Edits to a minibinder against a DUF6497 family protein

The target, a DUF6497 family protein from Alloyangia pacifica: MTPGLATAQEESAVAVPSGMPVTFYEALAESATVQRFRFLAPQIGGAAPRSFDEVAADMQHLCDSFALPRVGQSGVIPELIVISFMAEPVDAGVMSPEIRQYFEAYSPRNGACVWEAF

The starting design, a 92-residue minibinder: NPLRLEVFRIEREVELSNGESLTVTVMLFYYDYGELRYVEWVGIRVEFRGRVIWEWLSGVNEDFTEDEVEELAEDYVDEVREIADEIYRRNA

The two are predicted to dock like this:
């Protein structure tokens, strides 16, 4: 039996517009006002990595379809939702120059994620 | 305004050992309580020739004065400067 493999695949795979494999990794509640959702996206790394521009719509989609329903269930409405991709698992407190990450931040408004230009 | 998250943003050019440059943007997200700013988290974006090649973010969760927020942002630029050649080599 391989319960770890089945659990990871079953719990974590998420569809995104680009079609690349994306796996949910974890949610971090920084405070009542900022929620982070971390995803594994191996195709942003490797020999022919997808660019930030190619996957920006995927992050928007994940905010709208994955994160928003989950924050709404908590009863605490964050001011920001942060969506991030990492090519491989990385400790958030460690700068790993070899592991590519991307992120975007959104404000939840009227049932949608509004991109915040920083 | 305790429910309003604000951002302090700086942008710096970082020179690589090969003579090229990276653009490093540091974003500190905070609540302003007057004399102190509670910085919740930091985001860093690294670009080469206009393309995002690497980003990083982390919780901070600490109070700073306005001047300390500015110093913290510069400290993050310095951290990136120390690994800039490797970021470039692995990601550009």
């Amino acid at each position: 039996m391989t319960p770890g493999l089945a659990t990871a695949q079953e719990e974590s795979a998420v569809a995104v517009p680009s079609g690349m494999p994306v796996t949910f990794y974890e949610a971090l509640a920084e405070s009542a006002t900022v929620q982070r959702f971390r995803f594994l996206a191996p195709q942003i790394g490797g020999a022919a990595p997808r660019s930030f521009d190619e996957v920006a719509a995927d992050m928007q989609h994940l905010c709208d379809s994955f994160a928003l329903p989950r924050v709404g269930q908590s009863g605490v409405i964050p001011e920001l939702i942060v969506i991030s991709f990492m090519a491989e698992p990385v400790d958030a407190g460690v700068m790993s120059p070899e592991i590519r990450q991307y992120f975007e931040a959104y404000s939840p408004r009227n049932g949608a994620c509004v991109w915040e230009a920083f | 305004n305790p429910l309003r998250l604000e951002v302090f943003r700086i942008e710096r050019e970082v020179e690589l050992s090969n003579g090229e440059s990276l653009t490093v943007t540091v974003m500190l997200f905070y609540y302003d309580y007057g004399e102190l700013r509670y910085v919740e988290w930091v985001g860093i974006r690294v670009e080469f020739r206009g393309r995002v090649i690497w980003e990083w973010l982390s919780g901070v969760n600490e109070d700073f004065t306005e001047d300390e927020v500015e110093e913290l942002a510069e400290d993050y630029v310095d951290e990136v400067r120390e690994i800039a050649d490797e970021i470039y080599r692995r990601n550009a």

The site centres on the target's strand from Q101 to F103 and the loop before it, G93 to R100. The binder's fourth strand runs alongside, while its helix rests on target P97. Neighbouring binder strands reach target S31, V34, L80, V82 and F118. Structures and outcomes alike are computed, so the effect of every edit is inferred from prediction rather than measured.

Round 1 makes E40Y and I83A in the starting design, the current lead. Binder E40, in the third strand, hydrogen-bonds to target S31, and I83, in the helix, packs against target M95 and P97. The predicted consequence for complex formation is a loss. Y40 finds no lasting partner and A83 reaches only P97, so a missing polar anchor and thinner packing may both contribute. The edits are dropped.

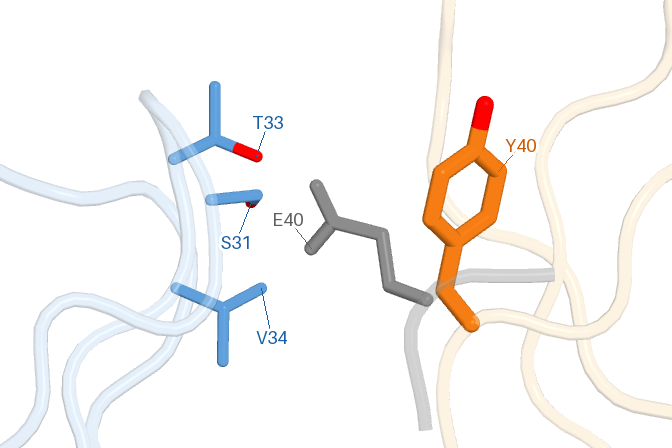
E40Y near target S31, T33 and V34, with the old side chain gray, the new one orange and target residues blue. Dashes in these pictures mark polar contacts in a single prediction; some don't hold up in repeat predictions, and the text doesn't count them.

Round 2 pairs I44F with I83V. Binder I44, in the third strand, grazes target M95 and F103, while I83 covers M95 and P97. In the modelled complex, the variant binds less favorably than the current lead. F44 settles against M95, but V83 loses it, and binder W56 leaves target G93. Both shorter residues at 83 have given up M95, suggesting that isoleucine's reach matters.

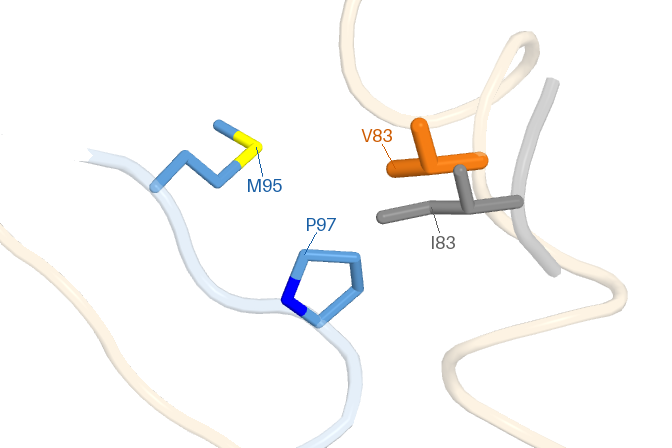
I83V beside target M95 and P97.

Round 3 tries W41R and W56M. Binder W41, in the third strand, lies on target V34, L80, V82 and F103. W56, in the fourth, covers target G93 to M95 and hydrogen-bonds to the V94 backbone. The takeaway is that predicted binding deteriorates sharply. No reliable binding arrangement emerges. Placing a charge on a hydrophobic patch while removing two broad rings is a plausible cause.

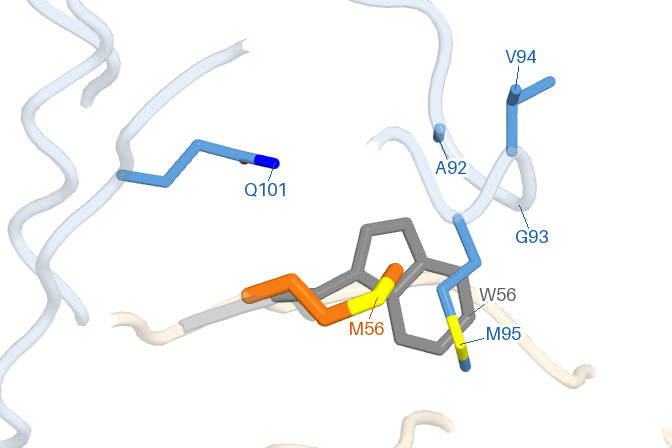
W56M with target A92 to M95 and Q101.

Round 4 makes L5M and R9Q. Binder L5, in an early loop, touches target E79 and L80, and R9, in the first strand, packs against target F118 and bonds to its backbone. Should these edits be adopted, the target is expected to be held about equally tightly. M5 contacts V34 and L80 and makes a backbone bond to target E79, while Q9 only brushes F118. The changes may offset each other, and the current lead stays.

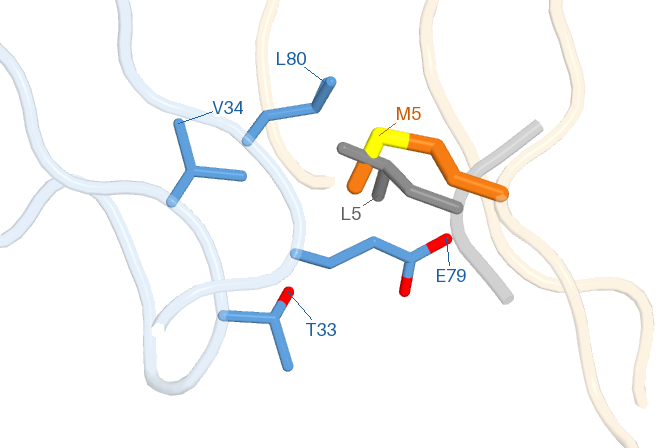
L5M among target T33, V34, E79 and L80.

Round 5 combines W56V and Y76K. Binder W56 spans target G93 to M95, and Y76, in the helix, lightly touches M95. For complex formation, the prediction is a loss. V56 keeps only M95 and K76 has no stable contact. Valine probably covers too little of the loop and cannot donate a side-chain hydrogen bond, although binder S58 picks up one to the G93 backbone.

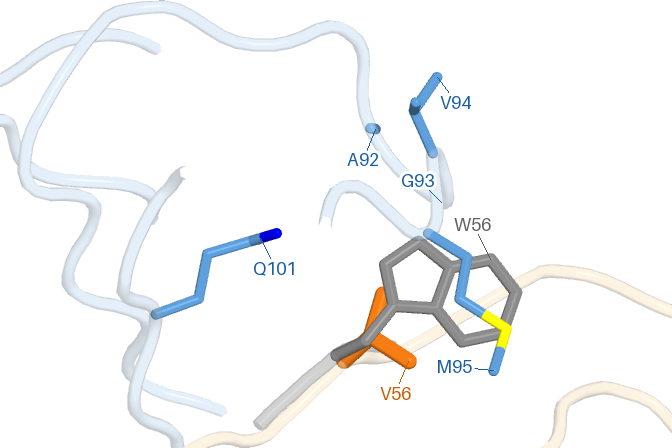
W56V with target A92 to M95 and Q101.

Round 6 tests W56Y and N91L. Binder W56 again gives up its place on the loop, as does N91, in the helix, which hydrogen-bonds to target R100 and the P97 backbone. The modelled variant binds about as favorably as the current lead. Y56 covers G93 to M95 and bonds to the G93 backbone, suggesting that another ring with a donor can serve. L91 retains a backbone bond to R100 and packs against it. Neither edit is kept from this round.

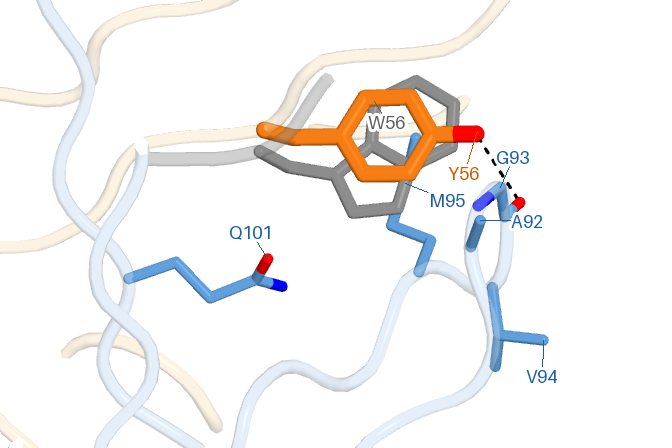
W56Y with target A92 to M95 and Q101.

Round 7 makes I44L and E79L. Binder I44 and the binder's own E79, in the helix, each skim target M95. The upshot is that computed binding deteriorates. L44 packs against M95, while L79 has no persistent contact. The contacts do not explain the loss, but as in round 2, closer packing from position 44 brings no net benefit.

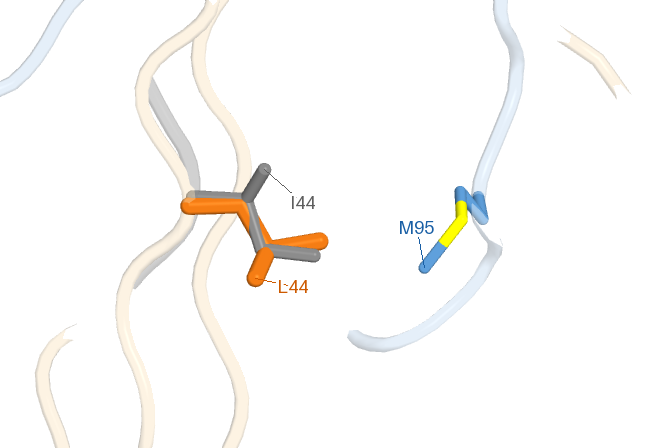
I44L beside target M95.

Round 8 pairs R4M with R45Y. Binder R4, in a loop, has no regular partner, and R45, in the third strand, sits at the fringe of target F52, F103 and E104. Were these edits adopted, the target would be held much more weakly, by prediction. Neither new residue engages it, and binder V52 loses target F52 and Y102. Removing a positive charge near E104 may unsettle this end of the interface.

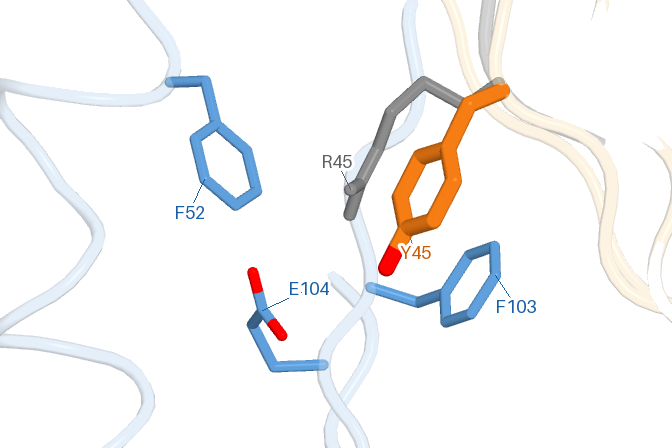
R45Y near target F52, F103 and E104.

Round 9 tries I44K and V52F. Binder I44 lies close to target M95 and F103, and binder V52, in the fourth strand, fits against target F52 and Y102. The computed consequence for complex formation is a large loss. The binder has no trustworthy placement. A charge beside hydrophobic residues, or a bulky ring in a space fitted by valine, could be responsible.

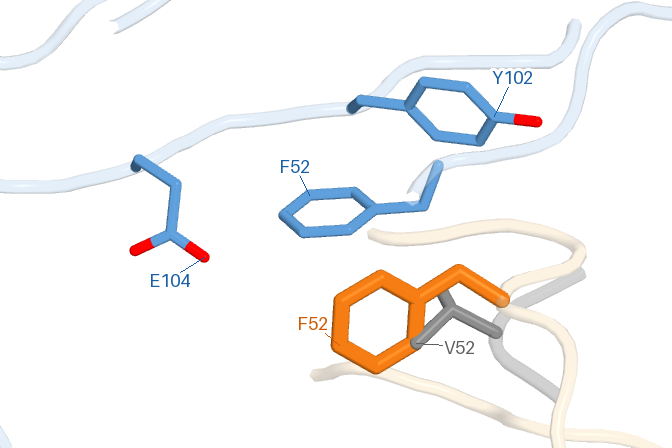
Binder V52F near target F52, Y102 and E104.

Round 10 makes R45V and L57R. Binder R45 borders target E104, and L57, in the fourth strand, packs against target R36, V82 and F103. In the model, this variant binds far less favorably than the current lead. V45 makes no stable contact. R57 keeps F103 and makes a backbone bond to R36, but binder W41 loses target V34 and F103, and binder M27 loses target F118. Arginine probably suits a hydrophobic patch beside another arginine poorly, and the charge at 45 is again missing.

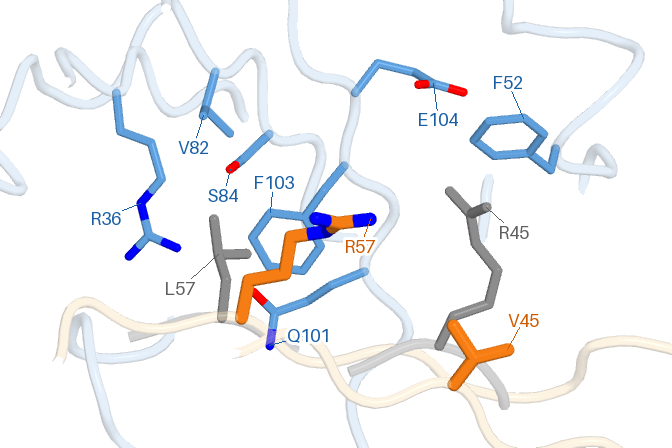
L57R and R45V with target R36, F52, V82, F103 and E104.

Round 11 combines E40K and E55P. Binder E40 bonds to target S31. E55, in the fourth strand, pairs backbone to backbone with target Q101, bonds to the F103 backbone and packs against Y102 and F103. The takeaway is a steep fall in predicted binding. No dependable complex appears. Proline lacks a backbone NH and fits strands poorly, so it likely disrupts the pairing, though the charge reversal at 40 may also count.

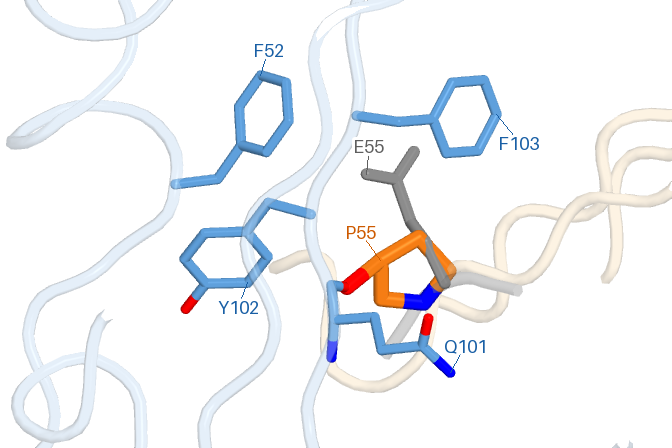
E55P alongside target F52 and Q101 to F103.

Round 12 tests E55I and S58D. Binder E55 ties into the target strand, and S58, further along, just reaches target G93. Should the pair be adopted, the predicted hold on the target is much weaker. I55 packs against target F52, Y102 and F103 but loses both hydrogen bonds, D58 meets G93, and binder V52 loses Y102. Added packing apparently cannot replace those bonds.

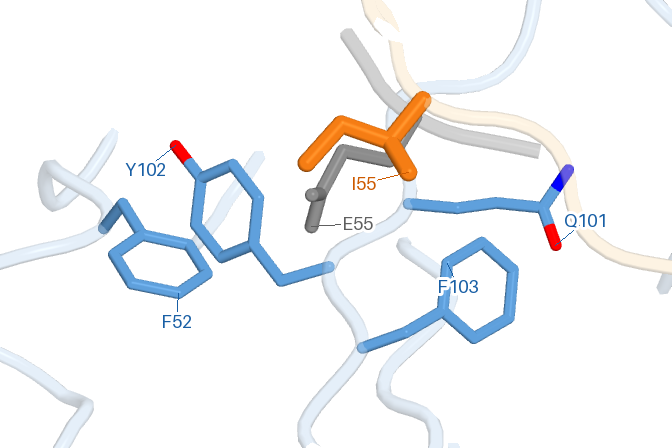
E55I alongside target F52 and Q101 to F103.

Round 13 makes Y31K and E79A. Binder Y31, in the second strand, hydrogen-bonds to target T33, and binder E79 grazes target M95. The predicted consequence for complex formation is a gain. K31 forms a salt bridge with target E79, binder R45 forms another with target E104, and A79 remains marginal. Better charge matching with an acidic target is a likely reason, though neither edit is tested alone. Both are carried forward in the new current lead.

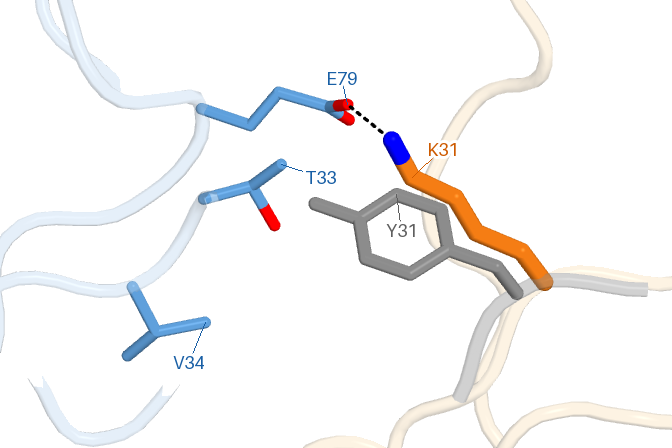
Y31K near target T33, V34 and E79.

Round 14 pairs K31Y with E55Q. Binder K31 bridges to target E79, and E55 bonds to target Q101 and F103. The modelled variant binds less favorably than the current lead. Q55 preserves both bonds, and Y31 hydrogen-bonds to target T33 and E79. However, the salt bridges from binder positions 31 and 45 both disappear, which may account for the decline.

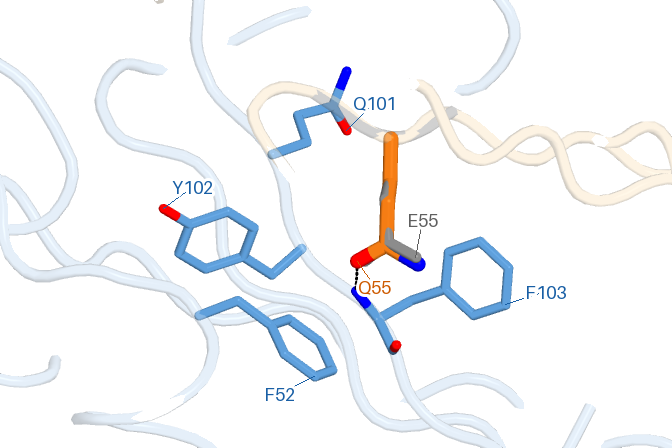
E55Q alongside target F52 and Q101 to F103.

Round 15 tries G59K and N91L. Binder G59, in the fourth strand, makes a backbone bond to target E30, and N91 bonds to target P97 and R100. The upshot is that predicted binding improves. K59 and L91 keep their backbone bonds to E30 and R100, respectively, and add packing against them, although binder E86 now sits near the like-charged target E98. Lysine beside an acidic residue is a plausible help, and N91L was part of a neutral pair earlier, but the credit cannot be separated. Both edits join the current lead.

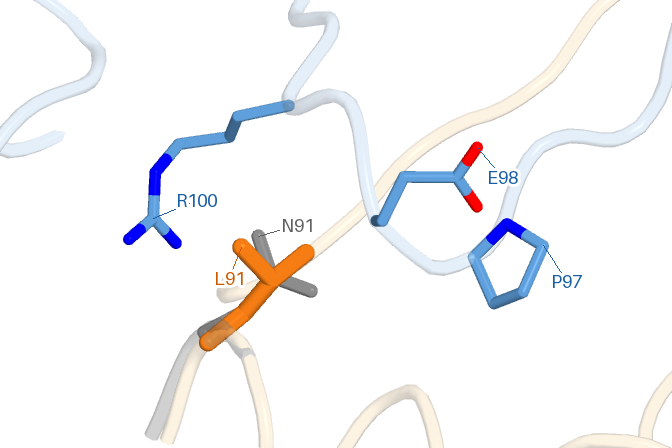
N91L beside target P97, E98 and R100.

Round 16 makes E40V and G43S. Binder E40 now hydrogen-bonds to target S31 and T33, and G43, in the same strand, lies at the edge of target F103. Were these adopted, the target is predicted to be held more weakly. V40 packs against target V34 and S43 against F103, but both of E40's bonds go, as does the bridge from binder R45. This patch seems to prefer a hydrogen-bond acceptor to extra hydrophobic contact.

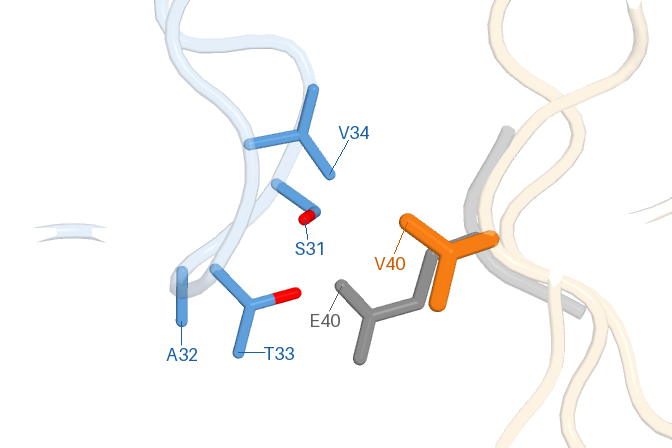
E40V near target S31 to V34.

Round 17 combines K31Y and L57I. Binder K31 pairs with target E79, and L57 rests on target R36, S84 and F103. The computed consequence for complex formation is a loss. Y31 hydrogen-bonds to target E79 in place of the salt bridge, while I57 trades S84 for V82 and adds a backbone bond to R36. Both reversions to Y31 have fared worse, which points to lysine's charge, though each came with another edit.

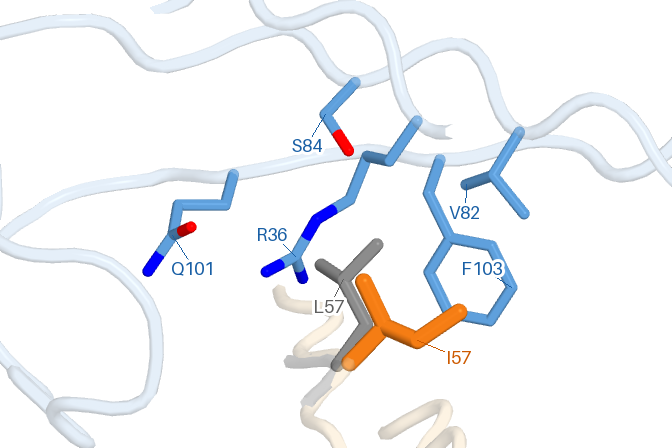
L57I among target R36, V82, S84 and F103.

The best design overall comes from round 15 and carries Y31K, G59K, E79A and N91L. It is predicted to bind far better than the start, with a confidently modelled interface.

Its sequence: NPLRLEVFRIEREVELSNGESLTVTVMLFYKDYGELRYVEWVGIRVEFRGRVIWEWLSKVNEDFTEDEVEELAEDYVDAVREIADEIYRRLA

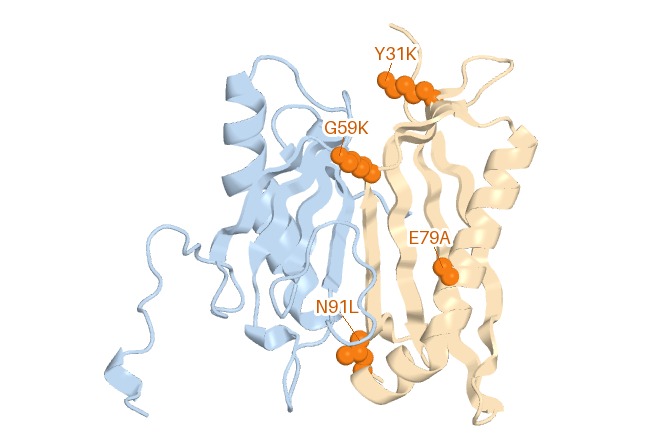
The final complex, with the target pale blue, the binder pale orange and side chains that differ from the start as orange spheres.

The predictions favor a binder whose fourth strand stays paired with the target, with glutamate at 55 bonding to target Q101 and F103. Around it they favor compact valine at 52, leucine at 57, tryptophan at 41 over target V34, V82 and F103, and tryptophan or perhaps tyrosine at 56 on the G93 to M95 loop. Binder W54 and I83 cover target M95 and P97, and binder V7, M27 and F29 surround target F118, though of these only I83 was varied.

At the rim, they favor binder K31, R45 and K59 facing target E79, E104 and E30, with binder E40 accepting bonds from target S31 and T33. They disfavor proline or isoleucine at binder position 55, charges on the hydrophobic patches, smaller residues at 83, non-aromatic ones at 56 and the loss of R45. Every edit came in a pair, so each preference remains an inference.